Student: The target is a DJ-1/PfpI domain-containing protein from unclassified Bacillota.

Its sequence is: MLNGKKILMIIAPENFRCEELLVPQEIFEWQGAKVIIASKVTGEIKGMYGAVAEADIPLSEVETVDYDAVIFVGGSGAQQYWDDPAIHDLARRFRDEKKVIGAICIAPVILDRAGVLKGCKISIFHSASSEIKTARVTNNSVTVDGNIVTGNGPDAAEEFAGGIVDQLTK

The starting minibinder is: QMRKMSQYEIIRLAKALMKQAEKDPELMAKLEEFKEKMRQYPLPTSKQLDELQKELMELKGEVEERVQ

Predicted structure:
């Protein structure tokens, strides 16, 4: 159970993959966690196929010490974060604080380019596997390597959420 | 018969039933008990999901009889 845990979920300001947000969010909240959704903007955000989510805070207001986990949600829009130095710095702060870190679909590229995944085993969406330079890509739908949990796409979202829950309840 | 539900689908149905039964303390107590039981399985096996789904469908029948 995640009572007292606080989870940051990061979505692109457009074209996030709805299953990768909504399925884990529902599971986390059911387990008693508080979920905060962050993006470059606040308010209503359209996902890839017309789904809508509400971003609670802008990324500029995130205080990493307040969260037990950070989750980078995929979708084609997540590619805009791949080379964003502010997002890389955020990911490294979560790593340095030894928080649970999740990324799904194409979002693991963010962590790899931030230098967070050196020597880690990961799962990633097949079309983005060639973008990985420092991690080792597995054939698994979800890979857990220490406090790093990765999933390879929307069909893995439930198993991905379970991996995050397992790390938070150790 | 009912098709197999994912954990996500079971959670969403349970929440919908809680909203329907919100003014019935006896049904709410049963639904809260189901929620606590389900929270013991953050990564339920296929068999555990089958049992949770069966229990929830029984509760759904009770809600439909008493609330509608």
């Amino acid at each position: 159970m995640l009572n007292g845990k606080k989870i940051l979920m990061i979505i692109a300001p457009e074209n996030f993959r709805c299953e990768e947000l909504l399925v884990p969010q529902e599971i986390f909240e059911w387990q008693g966690a508080k979920v905060i959704i962050a993006s470059k903007v606040t308010g209503e955000i359209k996902g890839m196929y017309g789904a809508v989510a509400e971003a609670d805070i802008p990324l500029s207001e995130v205080e990493t010490v307040d969260y037990d986990a950070v989750i980078f949600v995929g979708g084609s829009g997540a590619q805009q974060y791949w080379d964003d130095p502010a997002i890389h710095d955020l990911a490294r702060r979560f790593r340095d604080e030894k928080k649970v870190i999740g990324a799904i679909c194409i979002a693991p590229v963010i962590l790899d380019r931030a230098g967070v995944l050196k020597g880690c085993k990961i799962s990633i969406f097949h079309s983005a596997s060639s973008e990985i330079k420092t991690a080792r890509v597995t054939n698994n739908s979800v890979t857990v390597d220490g406090n790093i949990v990765t999933g390879n796409g929307p069909d893995a979202a439930e198993e991905f959420a379970g991996g995050i829950v397992d790390q938070l309840t150790k | 018969q009912m098709r197999k539900m994912s954990q996500y689908e079971i959670i969403r149905l349970a929440k919908a039933l809680m909203k329907q039964a919100e003014k019935d303390p006896e049904l709410m107590a049963k639904l809260e008990e189901f929620k606590e039981k389900m929270r013991q399985y953050p990564l339920p096996t296929s068999k555990q999901l089958d049992e949770l789904q069966k229990e929830l469908m029984e509760l759904k029948g009770e809600v439909e009889e008493r609330v509608q």

All structures and binding effects here are computed, not measured.

The first round is Q7->L + L43->I. On the binder's first helix, Q7 touches target I27 and hydrogen-bonds to target E158, while loop residue L43 rests on target G162. What happens?

Tutor: The modelled interface deteriorates sharply. The packing and the backbone bond to target E158 survive, but leucine cannot make glutamine's side-chain bond, which may contribute. Binder R39 also loses its backbone bond to target Q31.

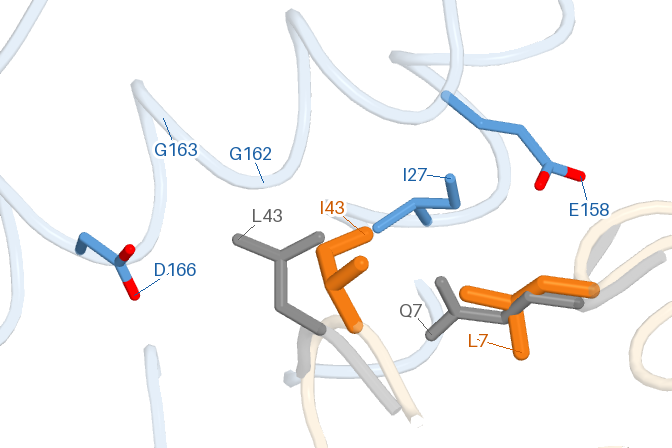
Q7->L + L43->I near target I27, E158 and G162, with old side chains gray, new ones orange and target residues blue. Dashes in these pictures mark polar contacts in a single prediction; a bond that most other predictions lack is treated as absent in the text.

Student: What about Y8->E + A14->M, both on the first helix? Y8 contacts target V23, E26 and E158, and A14 touches target W30.

Tutor: The deterioration is large, with no reliable pose predicted. Glutamate may be repelled by the acidic target residues, or methionine may crowd the tryptophan.

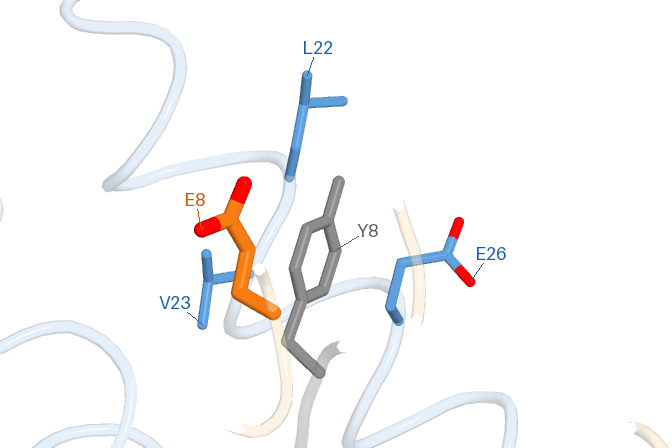
Y8->E beside target L22, V23 and E26.

Student: Next is Q7->L + R39->Q. Q7 meets target I27 and E158, while R39, on the second helix, reaches target M1, N3, W30 and Q31.

Tutor: The modelled interface deteriorates. Q39 keeps a bond to the target W30 backbone but loses those to target N3 and Q31, probably because it is shorter. L7 again lacks a side-chain bond, so either mutation could be responsible.

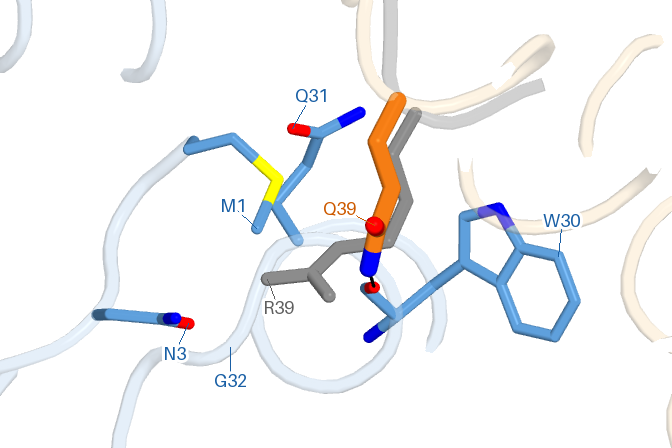
R39->Q among target M1, N3, W30 and Q31.

Student: And Q7->H + I11->V? Both old residues touch target I27, and I11, a helical turn along, also meets target E26 and W30.

Tutor: Here the modelled interface deteriorates greatly, leaving no dependable pose. Valine may underfill isoleucine's space, and histidine may not reproduce glutamine's hydrogen bond.

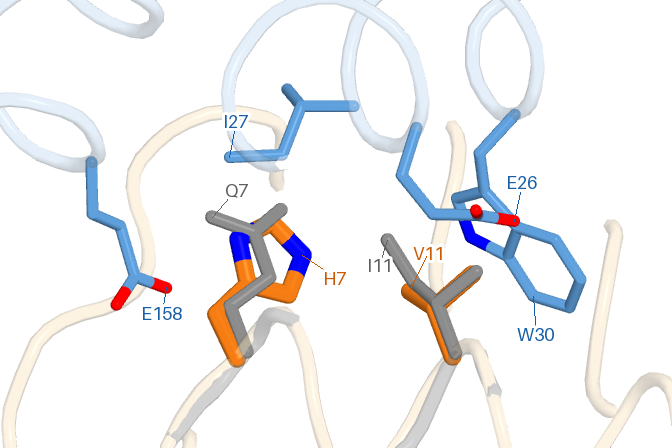
Q7->H + I11->V overlaid on the earlier pose, with target E26, I27, W30 and E158.

Student: R39->A + P42->D changes the arginine bonded to target N3, W30 and Q31, and a loop proline lying against target V165. How does it fare?

Tutor: The modelled interface deteriorates severely, and the binder's placement becomes uncertain. Alanine cannot supply arginine's side-chain bonds, and aspartate probably suits a hydrophobic neighbour poorly.

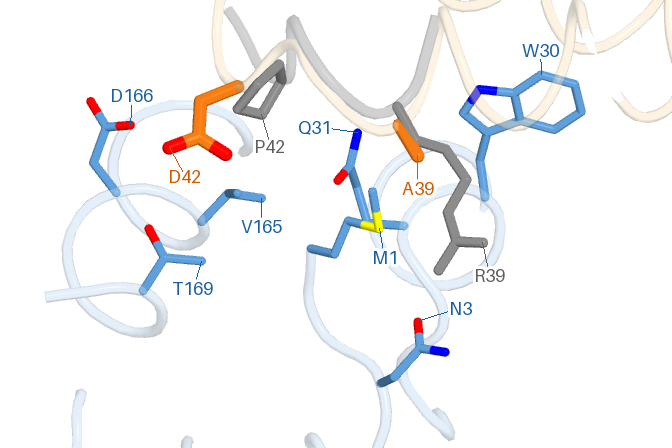
R39->A + P42->D on the earlier pose, near target N3, W30, Q31 and V165.

Student: What of Y8->V + L43->M? Y8 lies against target V23 and E26, and L43 against target G162.

Tutor: The modelled interface improves, making this the best design so far. V8 touches target V23 and E158 and retains the backbone bond to the latter, while M43 stays on target G162. These similar contacts do not readily explain the gain.

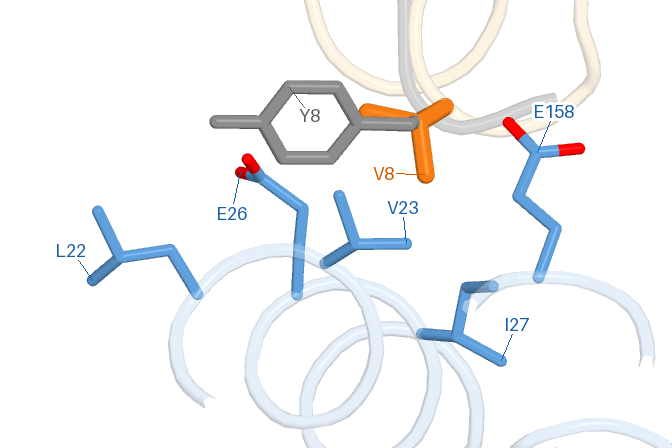
Y8->V beside target V23, E26 and E158.

Student: With V8 and M43 carried forward, next comes Q7->D + K15->V. Q7 contacts target I27 and E158. K15, on the first helix, forms a salt bridge with target E26 and leans on target W30.

Tutor: A steep deterioration follows, without a trustworthy pose. Valine cannot form the salt bridge, and aspartate may repel target E158.

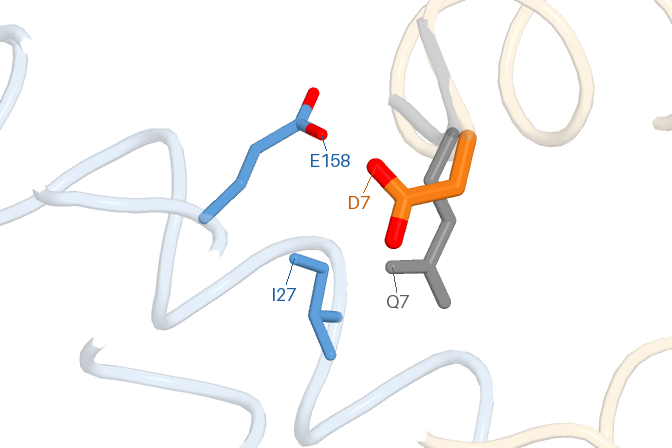
Q7->D placed on the earlier pose, with target I27 and E158.

Student: How about S6->K + M38->S? Loop residue S6 hydrogen-bonds to target E158, and M38, on the second helix, touches target W30.

Tutor: The modelled interface is essentially unchanged, so neither mutation is kept. K6 only grazes target E158, and binder Q7 leaves target I27. S38 gains a hydrogen bond to target W30, which may offset those losses.

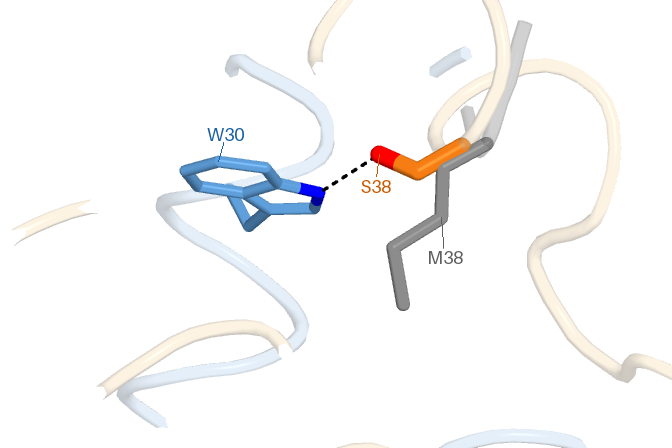
M38->S next to target W30.

Student: Then S6->L + E36->Q? S6 bonds to target E158, and the second helix's E36 touches target M1.

Tutor: This time the modelled interface deteriorates markedly. Both new residues hardly reach those partners. Leucine has no hydroxyl to bond with, and here no new contact appears to compensate.

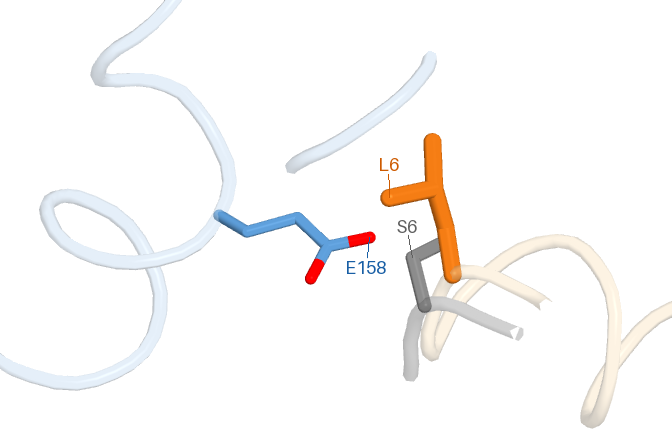
S6->L next to target E158.

Student: R12->K + A14->Y alters the first helix, where R12 forms a salt bridge with target E26 and A14 touches target W30. What results?

Tutor: The modelled interface deteriorates substantially. K12 keeps its charge but loses the bridge. Y14 contacts target W30, yet binder K15 leaves that ring and binder I11 leaves target I27, suggesting that the bulky tyrosine displaces the helix.

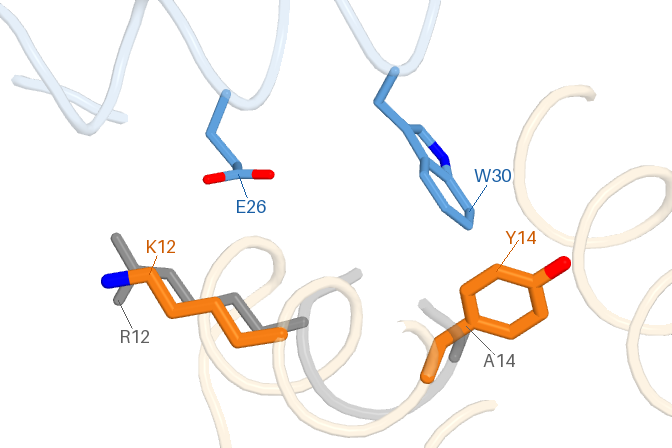
R12->K + A14->Y with target E26 and W30.

Student: And A14->I + R39->E? Both old residues touch target W30, and R39 also bonds to target N3 and Q31.

Tutor: No credible pose emerges from what is a large deterioration. Glutamate cannot donate hydrogen bonds to backbone carbonyls as arginine does, and isoleucine may be too big for alanine's place.

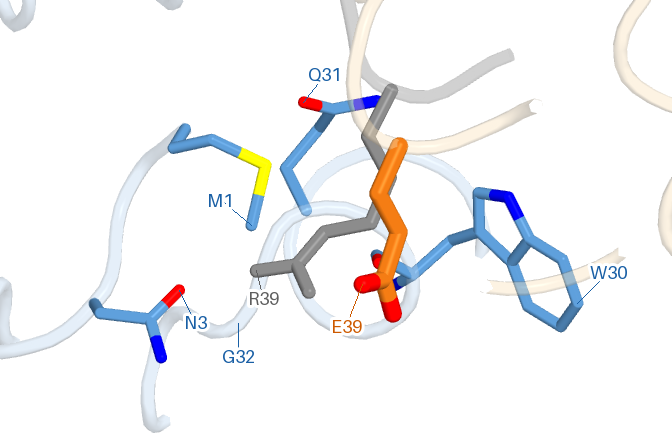
R39->E among target M1, N3, W30 and Q31.

Student: Next is I11->A + K15->T. Both old side chains meet target E26 and W30, with I11 also on target I27.

Tutor: The modelled interface deteriorates heavily, and the pose is unresolved. Shortening both probably removes hydrophobic cover from the tryptophan along with lysine's salt bridge.

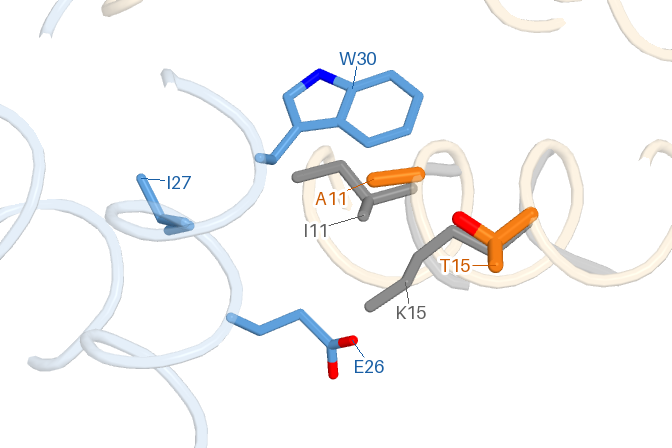
I11->A + K15->T superimposed on the earlier pose, with target E26, I27 and W30.

Student: What does S6->G + V8->M do? S6 bonds to target E158, as does the backbone of V8, which also touches target V23.

Tutor: It makes the modelled interface deteriorate sharply. G6 has no stable contact, and M8 touches target V23, E26 and I27 without the backbone bond. Binder Q7 swaps its backbone bond for a side-chain one, binder M43 gains target E159, and binder Q7 and I11 both lose target I27. The start of the helix may have shifted.

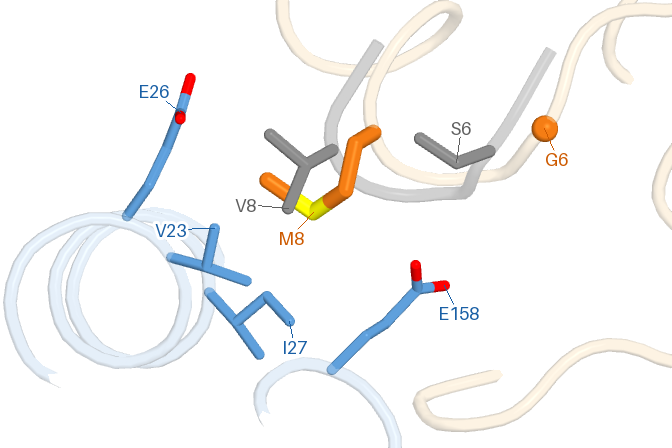
S6->G + V8->M near target V23, E26, I27 and E158.

Student: And V8->F + M43->N? V8 sits against target V23 and E158, and M43 against target G162.

Tutor: The modelled interface improves, and this becomes the best design so far. F8 covers target V23 and E26 and keeps the backbone bond to target E158. N43 hydrogen-bonds to target D166 and the target G162 backbone. Binder P42 gains contact with target Q31, while binder R39 loses its backbone bond there. The ring's packing and the amide's bonds could both help.

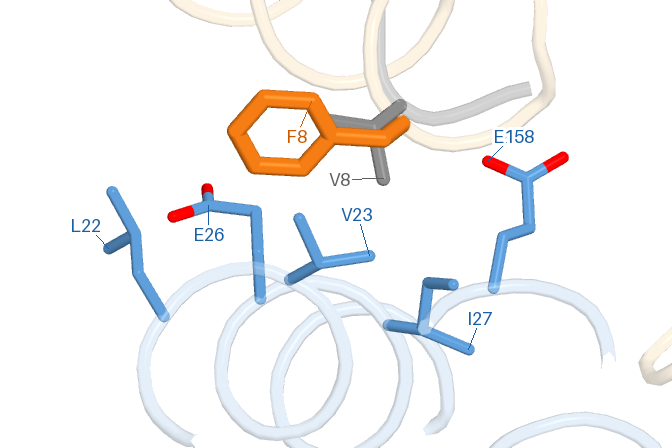
V8->F beside target V23, E26 and E158.

Student: Building on F8 and N43, what about F8->Y + I11->V? F8 touches target V23 and E26, and I11 touches target E26, I27 and W30.

Tutor: There is a large deterioration in the modelled interface. Y8 keeps phenylalanine's contacts, but V11 no longer reaches target I27. That gap is a plausible cause, though the added hydroxyl may also matter.

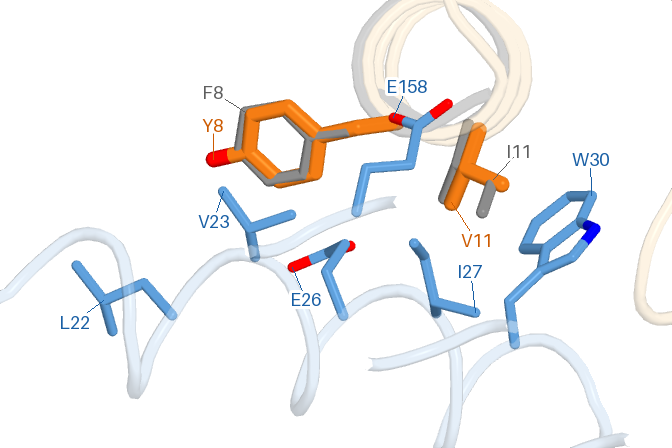
F8->Y + I11->V with target V23, E26, I27 and W30.

Student: What about F8->L + K15->M? F8 rests on target V23 and E26, while K15 pairs with target E26 and touches target W30.

Tutor: The modelled interface deteriorates greatly, with no reliable placement. Methionine lacks the charge for a salt bridge, and leucine may fill the ring's space poorly.

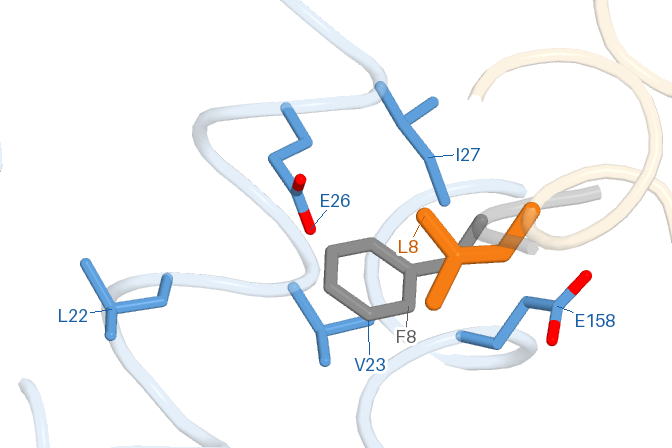
F8->L beside target V23, E26 and E158.

Student: Which design is best overall?

Tutor: The one carrying Y8->F + L43->N relative to the start. Its modelled interface is greatly improved and confidently predicted.

Its sequence is: QMRKMSQFEIIRLAKALMKQAEKDPELMAKLEEFKEKMRQYPNPTSKQLDELQKELMELKGEVEERVQ

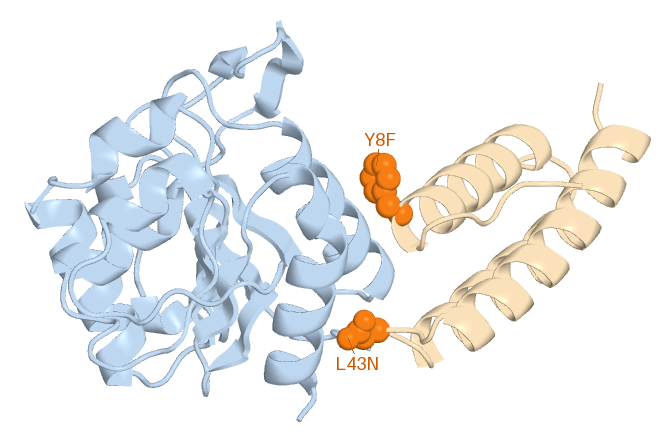
The final complex, with the target pale blue, the binder pale orange and the changed side chains, F8 and N43, as orange spheres.

Student: What does this target want from a binder?

Tutor: The predictions favor hydrophobic cover for target V23, I27 and W30, supplied by binder F8, I11, a small A14 and the long side chains of K15, K35 and M38, though serine seems tolerated at 38. They favor positive charge at binder 12 and 15, facing target E26.

They also favor hydrogen bonds from binder S6 and the backbone at 7 and 8 to target E158, from binder R39 to target N3, W30 and Q31, and from binder N43 to target G162 and D166.

In the binder, they argue against shrinking I11, enlarging A14, neutralizing K15, replacing R39, or putting acidic residues at 7, 8 or 42. Because the mutations all come in pairs, each single-position preference remains an inference.